# A nanobody against a PD(D/E)XK endonuclease domain-containing protein

The starting design is a nanobody (VHH) that sits across two helical stretches of its target, a PD(D/E)XK endonuclease domain-containing protein.

Target sequence: MQLKLVDYSELNSRQKENYNFQKVSAVLADYGFVTLRLTDDWQGADFIAQHIDGERFLKVQLKGRLTFCKKYVGKDLYIAFYETGEWYLLPHDEVLAMVIESSTMADSKSWAEVGEYSFSRLSKNMKILLQPYRIYPNSEAATANNAIEPTLVPRAAHG

Starting nanobody: QVQLVETGGGLVQPGGSLRLSCAASGFSLNNKLIGWARQVPGKGLEWVSYIMSSGMAIYQDSVKGRFTISRDNAKSTVYLQMNSLKPEDTAVYYCATLNADSDDDDGLNSWGQGTQVTVSS

Predicted starting complex, target first:
């Protein structure tokens, strides 16, 4: 049987959700996690990641892009999302605080009035800020930690 | 005029310690994310650590447990205590603020001239 690759853009919303869960689960397996998809909005999470050590559990919201919600605050939730070839897994509250101090999102209408903010894309500087929260398949982890951005240069090199 | 000045670099043996200082002028550190990036020879620029106005700090995995970032807002100064130094920590260290909204070619909002740290026997 010959298999044909699917184009992600051809998937509907439900198919994208299932696709993304399978992909992030594969990456998390290299970090020692087994994932359990939740059918209800159980404690605000889309899935649970349980580490093979039996001790660590993560409650994860799976998003199409970096998203912060006021309703997630104080719930020990993690956000997982995919951006331009890279998966991220980040603690919601800690990273929210950091992004508030380094961006204009807190002044936005959607954050101030709706209580939810999604980044349509990650800027170069946001990717630098979020670098510690990138997760990789086993074969890519060593090279990703050695560089922030190929286009970055120190001021001293220009001056 | 915003200015960041790094000091405290030098030559140290493996396992040694250094303390870097970053003096800020022309702006307040209040409500600003600030940190340390390094230029490793032959490699790109990488973030080492950031610290929030609250004092909460984030570290690159390779330096966790060895490096400690701190800030003194009254003195407009940020510090990086580097312990158990390894040859791979050899780099020019830059103090910088980060604007996460920006795609600027520099990738950082403001930074200084850097201070050289060399770890060699």
């Amino acid at each position: 049987m010959q298999l044909k690759l699917v184009d992600y853009s051809e998937l509907n919303s439900r198919q994208k959700e299932n696709y993304n869960f399978q992909k992030v689960s594969a990456v998390l397996a290299d970090y020692g996690f087994v994932t359990l998809r939740l059918t209800d909005d159980w404690q605000g999470a889309d899935f649970i990641a349980q580490h093979i050590d039996g001790e660590r559990f993560l409650k994860v919201q799976l998003k199409g892009r970096l998203t912060f919600c006021k309703k997630y605050v104080g719930k020990d939730l993690y956000i997982a999302f995919y951006e331009t070839g890279e998966w991220y897994l980040l603690p919601h509250d800690e990273v929210l605080a950091m992004v508030i101090e380094s961006s204009t999102m807190a002044d936005s209408k959607s954050w101030a009035e709706v209580g939810e903010y999604s980044f349509s894309r990650l800027s170069k500087n946001m990717k630098i800020l979020l670098q510690p929260y990138r997760i990789y398949p086993n074969s890519e982890a060593a090279t990703a930690n050695n560089a922030i951005e190929p286009t970055l240069v120190p001021r001293a090199a220009h001056g | 005029q915003v200015q960041l000045v790094e000091t405290g670099g030098g030559l140290v043996q493996p396992g040694g310690s250094l303390r870097l200082s970053c003096a800020a002028s022309g702006f307040s550190l209040n409500n600003k994310l600030i940190g340390w990036a390094r230029q490793v020879p032959g490699k790109g620029l990488e973030w080492v650590s950031y610290i929030m106005s609250s004092g909460m700090a984030i570290y690159q995995d390779s330096v966790k447990g060895r490096f400690t970032i701190s800030r003194d807002n009254a003195k407009s100064t940020v510090y990086l205590q580097m312990n158990s130094l390894k040859p791979e920590d050899t780099a020019v260290y830059y103090c910088a603020t980060l604007n996460a909204d920006s795609d600027d070619d520099d990738g950082l909002n403001s930074w200084g001239q850097g201070t050289q740290v060399t770890v060699s026997s």

Numbering runs sequentially along each chain. Binder L33 in CDR1, W47 in the framework, Y50, M52 and I58 in CDR2, and L98 in CDR3 cover a hydrophobic patch formed by target M98, I128 and L129. Alongside it, CDR3 hydrogen-bonds to the target around T104 and N125.

Every complex described here is modeled, and every outcome is a prediction rather than a measurement. Each candidate is built from and compared with the reference, the best design so far.

## 1. L33N + S102N

L33N + S102N, applied to the starting design, yields a far looser predicted binder. In the reference, binder L33 rests against target M98, E101 and S102, while the binder's own S102, in CDR3, hydrogen-bonds through its backbone to target N125. The candidate cannot be placed reliably. A polar amide may suit the hydrophobic patch poorly, but either mutation could be responsible.

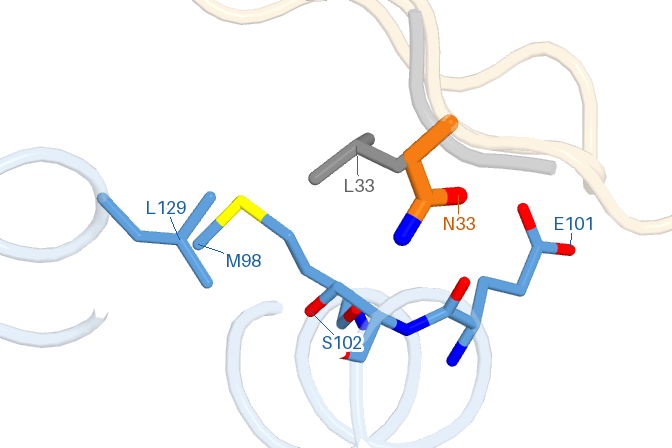
L33N overlaid on the reference pose, with the old side chain gray, the new one orange, and target M98, E101, S102 and L129 blue. Only one of the repeated predictions is pictured each time, with dashes for its possible hydrogen bonds; the text follows the consensus of the predictions, so the two can differ.

## 2. L33Y + A100Q

The binder bearing L33Y + A100Q is predicted to underperform the reference by a wide margin. Binder A100, in CDR3, fits against target S102 and M126 and makes backbone hydrogen bonds to target S102 and S123. Both mutations enlarge closely fitted residues, so crowding is plausible, although there is no dependable pose to confirm it.

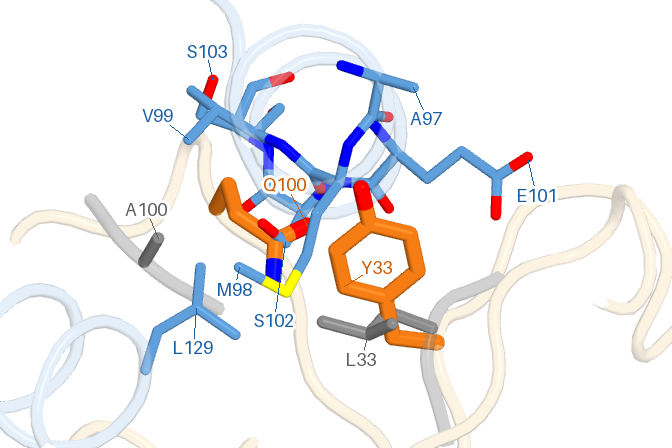
L33Y + A100Q overlaid on the reference pose, near target M98, E101, S102 and L129.

## 3. N99Q + A100Y

The N99Q + A100Y change seems to hurt predicted binding. In CDR3, Q99 keeps the backbone hydrogen bond to target N125, and Y100 extends to target S103 and F119. Contacts form elsewhere as the binder shifts, but its Y50 stops packing against target L129 and its D101 loses a bond to the backbone of target T104. Accommodating the ring may cost more than it returns.

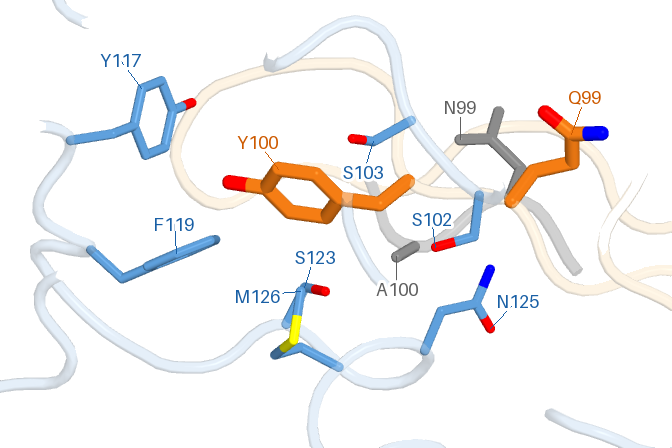
N99Q + A100Y among target S102, F119, S123, N125 and M126.

## 4. N31S + S110T

Carrying N31S + S110T, the binder is essentially unchanged in predicted binding. CDR1 position 31 only grazes target E101 with either side chain, and CDR3 position 110 gives up a marginal contact with target R155. Both appear peripheral, and the starting design remains the reference.

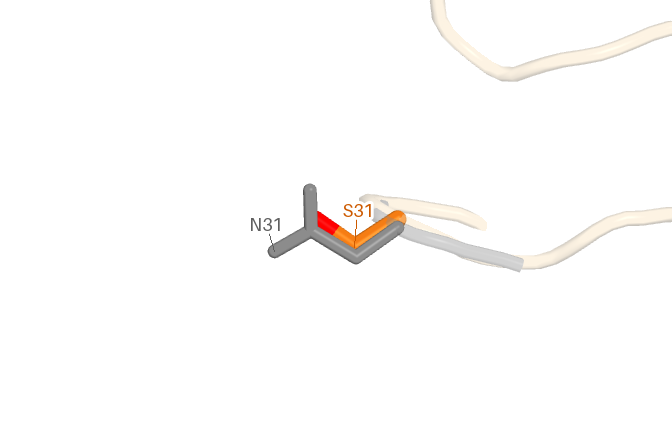
N31S, with no target residue near enough to draw.

## 5. D103K + G107N

Applying D103K + G107N yields a looser binder in the model. Binder D103, in CDR3, forms a salt bridge with target R121 and a hydrogen bond to the backbone of target K124; lysine merely brushes target S123. The pose moves, and binder S102 loses its bonds to target N125. Charge reversal beside an arginine is the likelier cause, since binder position 107 makes no lasting contact in either form.

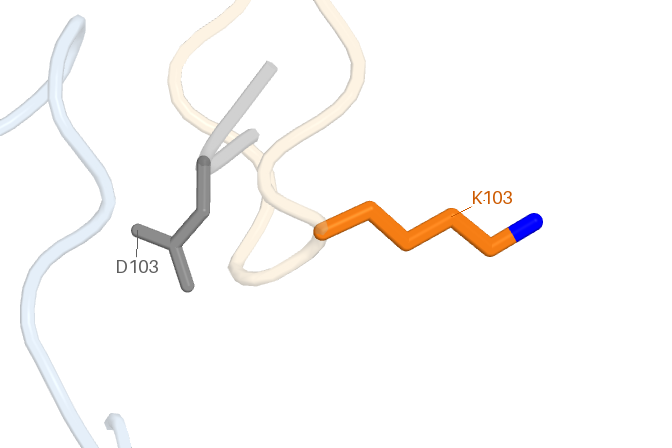
D103K, with the old binder overlaid on the new pose and no target residue within drawing range.

## 6. Y50F + L98I

The binder bearing Y50F + L98I is predicted to outperform the reference, and takes its place. Binder F50 still lies against target L129 but gives up the tyrosine's hydrogen bonds to the backbone of target I128 and L129. Binder I98 keeps the leucine's contacts with target N125 and L129 and adds I128, while binder W47 gains packing and a hydrogen bond with target Q131. A closer fit along this helix may outweigh the lost bonds, though neither mutation is tested alone.

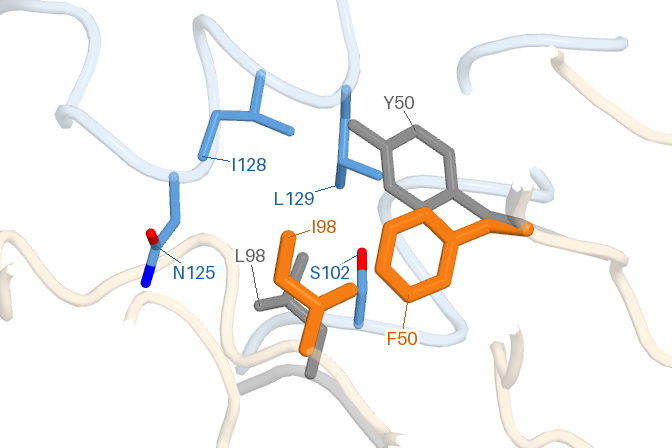
Y50F + L98I in the new pose, beside target S102, N125, I128 and L129.

## 7. L33W + D103E

The L33W + D103E change seems to hurt modeled binding severely. Binder W33 touches target M98 and L129 but loses the leucine's contacts with target E101 and S102. Binder E103 preserves the salt bridge to target R121, without the aspartate's contacts to S123 and K124. The pose shifts, and CDR2 loses its packing against target E94 and A97. Conserving hydrophobicity and charge is apparently insufficient when both side chains grow.

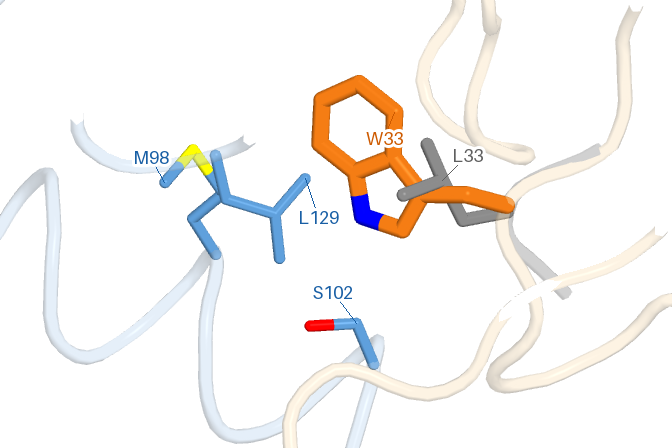
L33W in the new pose, beside target M98, S102 and L129.

## 8. N31I + S53R

Carrying N31I + S53R, the binder is impaired in predicted binding. Binder S53, in CDR2, hydrogen-bonds to target E101 through both backbone and hydroxyl. Arginine keeps only the backbone bond and forms no salt bridge, despite its complementary charge. Binder position 31 also loses its faint contact with that glutamate. The missing hydroxyl bond is a reasonable explanation.

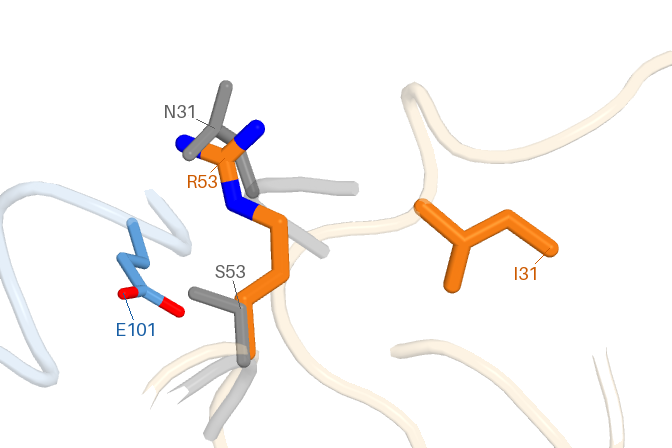
N31I + S53R in the new pose, with target E101.

## 9. I98V + S102Y

I98V + S102Y yields a binder expected to hold the target more loosely. Binder V98, a carbon smaller than isoleucine, no longer reaches target I128. Binder Y102 hydrogen-bonds to target S123 and N125 but lacks the serine's backbone-to-backbone bond with N125. Either loss could matter, and the reference keeps I98 and S102.

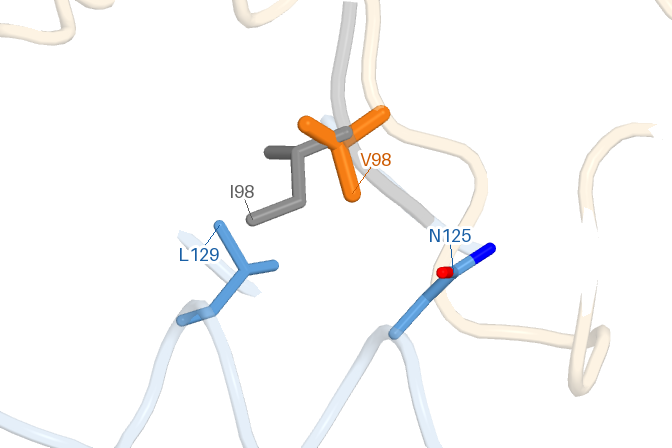
I98V in the new pose, beside target N125 and L129.

## 10. L33F + D104Y

The binder bearing L33F + D104Y underperforms the reference in the prediction. Like tryptophan, binder F33 retains target M98 and L129 but loses target E101 and S102. The pose shifts, separating binder M56 from target E94 and binder I58 from target M98. In CDR3, Y104 trades a glancing contact with target N125 for packing against R155. The recurring pattern suggests that a ring at binder position 33 unseats CDR2.

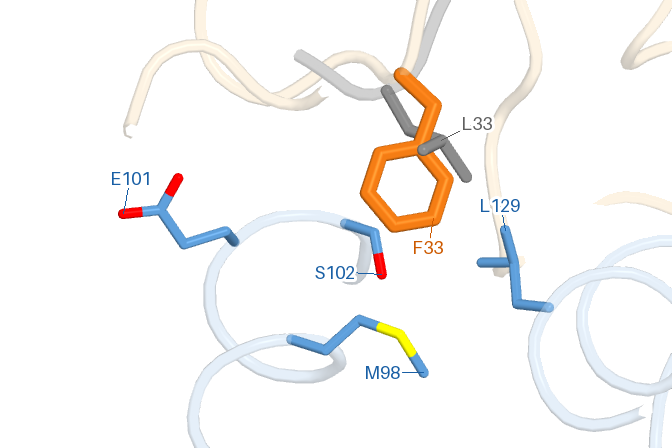
L33F among target M98, E101, S102 and L129.

## 11. M52A + Y59G

The M52A + Y59G change seems to help predicted binding, and both CDR2 mutations enter the reference. Binder M52 spans target A97, M98 and E101, whereas alanine touches only M98; binder position 59 has no stable contact before or after. Binder S102 gains a backbone hydrogen bond to target S123, and binder W47 loses packing against target Q131. Less bulk may let the binder settle, but the contacts do not clearly explain the gain.

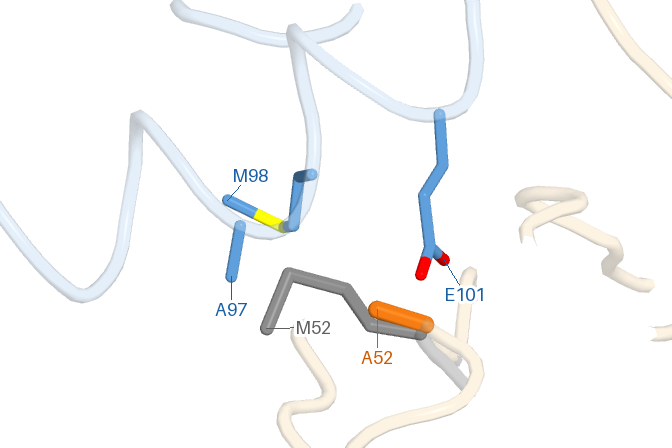
M52A in the new pose, beside target A97, M98 and E101.

## 12. M56F + G59Y

Carrying M56F + G59Y, the binder is improved in computed binding and becomes the reference. Binder F56 keeps the methionine's contact with target E94 and adds M98, while the restored Y59 still has no steady partner. Binder I58 now reaches target L129, and framework L45 pairs its backbone with that of target L152. The ring at 56 plausibly extends the hydrophobic cover, although Y59 could contribute indirectly.

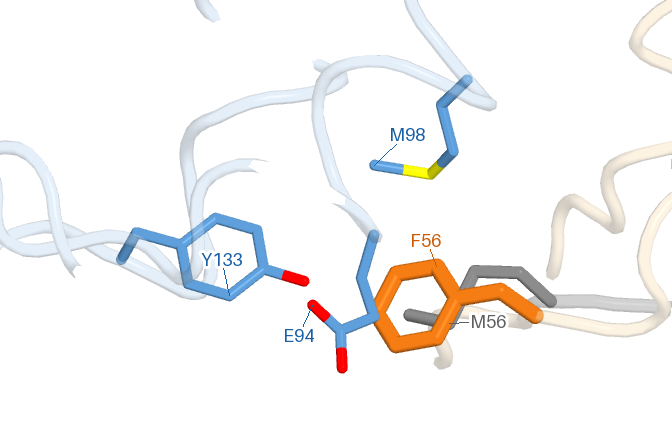
M56F beside target E94, M98 and Y133.

## 13. I58G + D104K

I58G + D104K, applied to this reference, yields a looser predicted binder. Binder I58 bridges target M98, L129, P132 and Y133, and glycine leaves only traces of that packing. Despite gains nearby, binder F50 loses target L129 and binder F56 loses target M98. Binder position 104 hardly meets target N125 with either charge, so the missing isoleucine is the likelier cause.

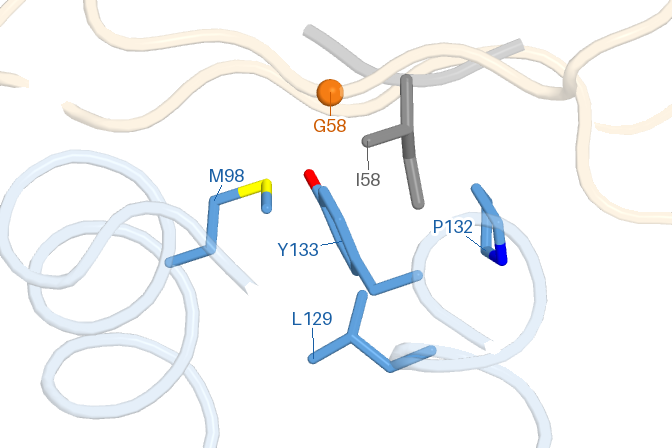
I58G among target M98, L129, P132 and Y133.

## 14. F50Y + F56M

The binder bearing F50Y + F56M is computed to underperform the reference. Both mutations restore starting residues. Binder Y50 loses the packing against target L129 without recovering its original hydrogen bonds, and binder I58 loses target Y133. Binder M56 still touches target E94 and M98, which points tentatively to position 50. The reference keeps both phenylalanines.

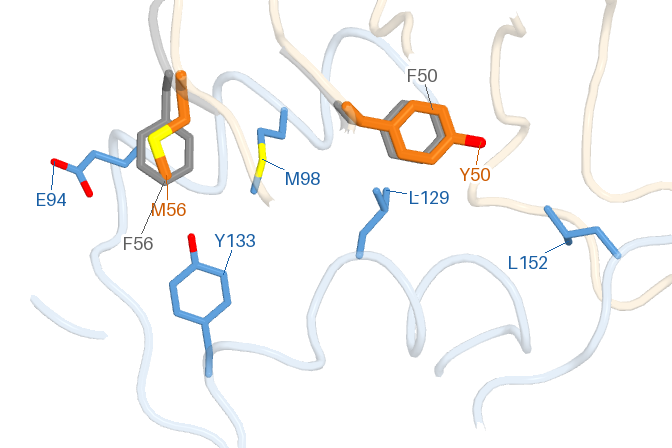
F50Y + F56M with target E94, M98, L129, Y133 and L152.

## 15. D105P + L108S

The D105P + L108S change seems to do little to predicted binding, and is not retained. In CDR3, proline gives up the aspartate's packing against target K124 and V153, while serine exchanges the leucine's contact with target L152 for a hydrogen bond to N125. Binder D103 gains packing against target K124, while binder L45 and I58 lose contacts. The gains may offset the losses, though the contacts alone do not establish this.

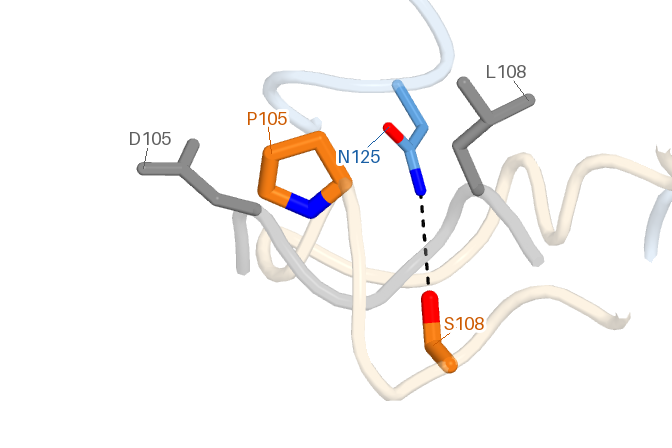
D105P + L108S in the new pose, with target N125.

## The resulting design

The best design is candidate 12, which carries Y50F + M52A + M56F + L98I relative to the start. It is predicted to bind far better than the starting nanobody, and its interface is modeled with confidence.

Final sequence: QVQLVETGGGLVQPGGSLRLSCAASGFSLNNKLIGWARQVPGKGLEWVSFIASSGFAIYQDSVKGRFTISRDNAKSTVYLQMNSLKPEDTAVYYCATINADSDDDDGLNSWGQGTQVTVSS

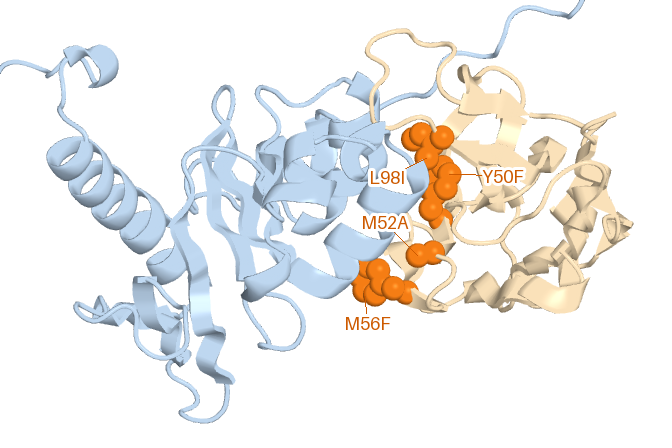
The final complex, with the target pale blue, the binder pale orange and side chains that differ from the start as orange spheres.

## What this target wants

The predictions favor a closely fitted hydrophobic face over target M98, I128 and L129: leucine at binder position 33, phenylalanine at 50 and 56, isoleucine at 58 and 98, and a small alanine at 52. Around it they favor short polar side chains, with binder S53 meeting target E101 and binder D103 meeting target R121. Compact binder A100 and S102 suit the backbone hydrogen bonds that hold CDR3 in place.

Because the mutations come in pairs, these individual preferences remain inferences. The models argue against asparagine or aromatic rings at binder position 33, extra bulk at 53, 100 or 102, trimming 58 or 98, and lengthening or reversing the charge of the side chain at 103.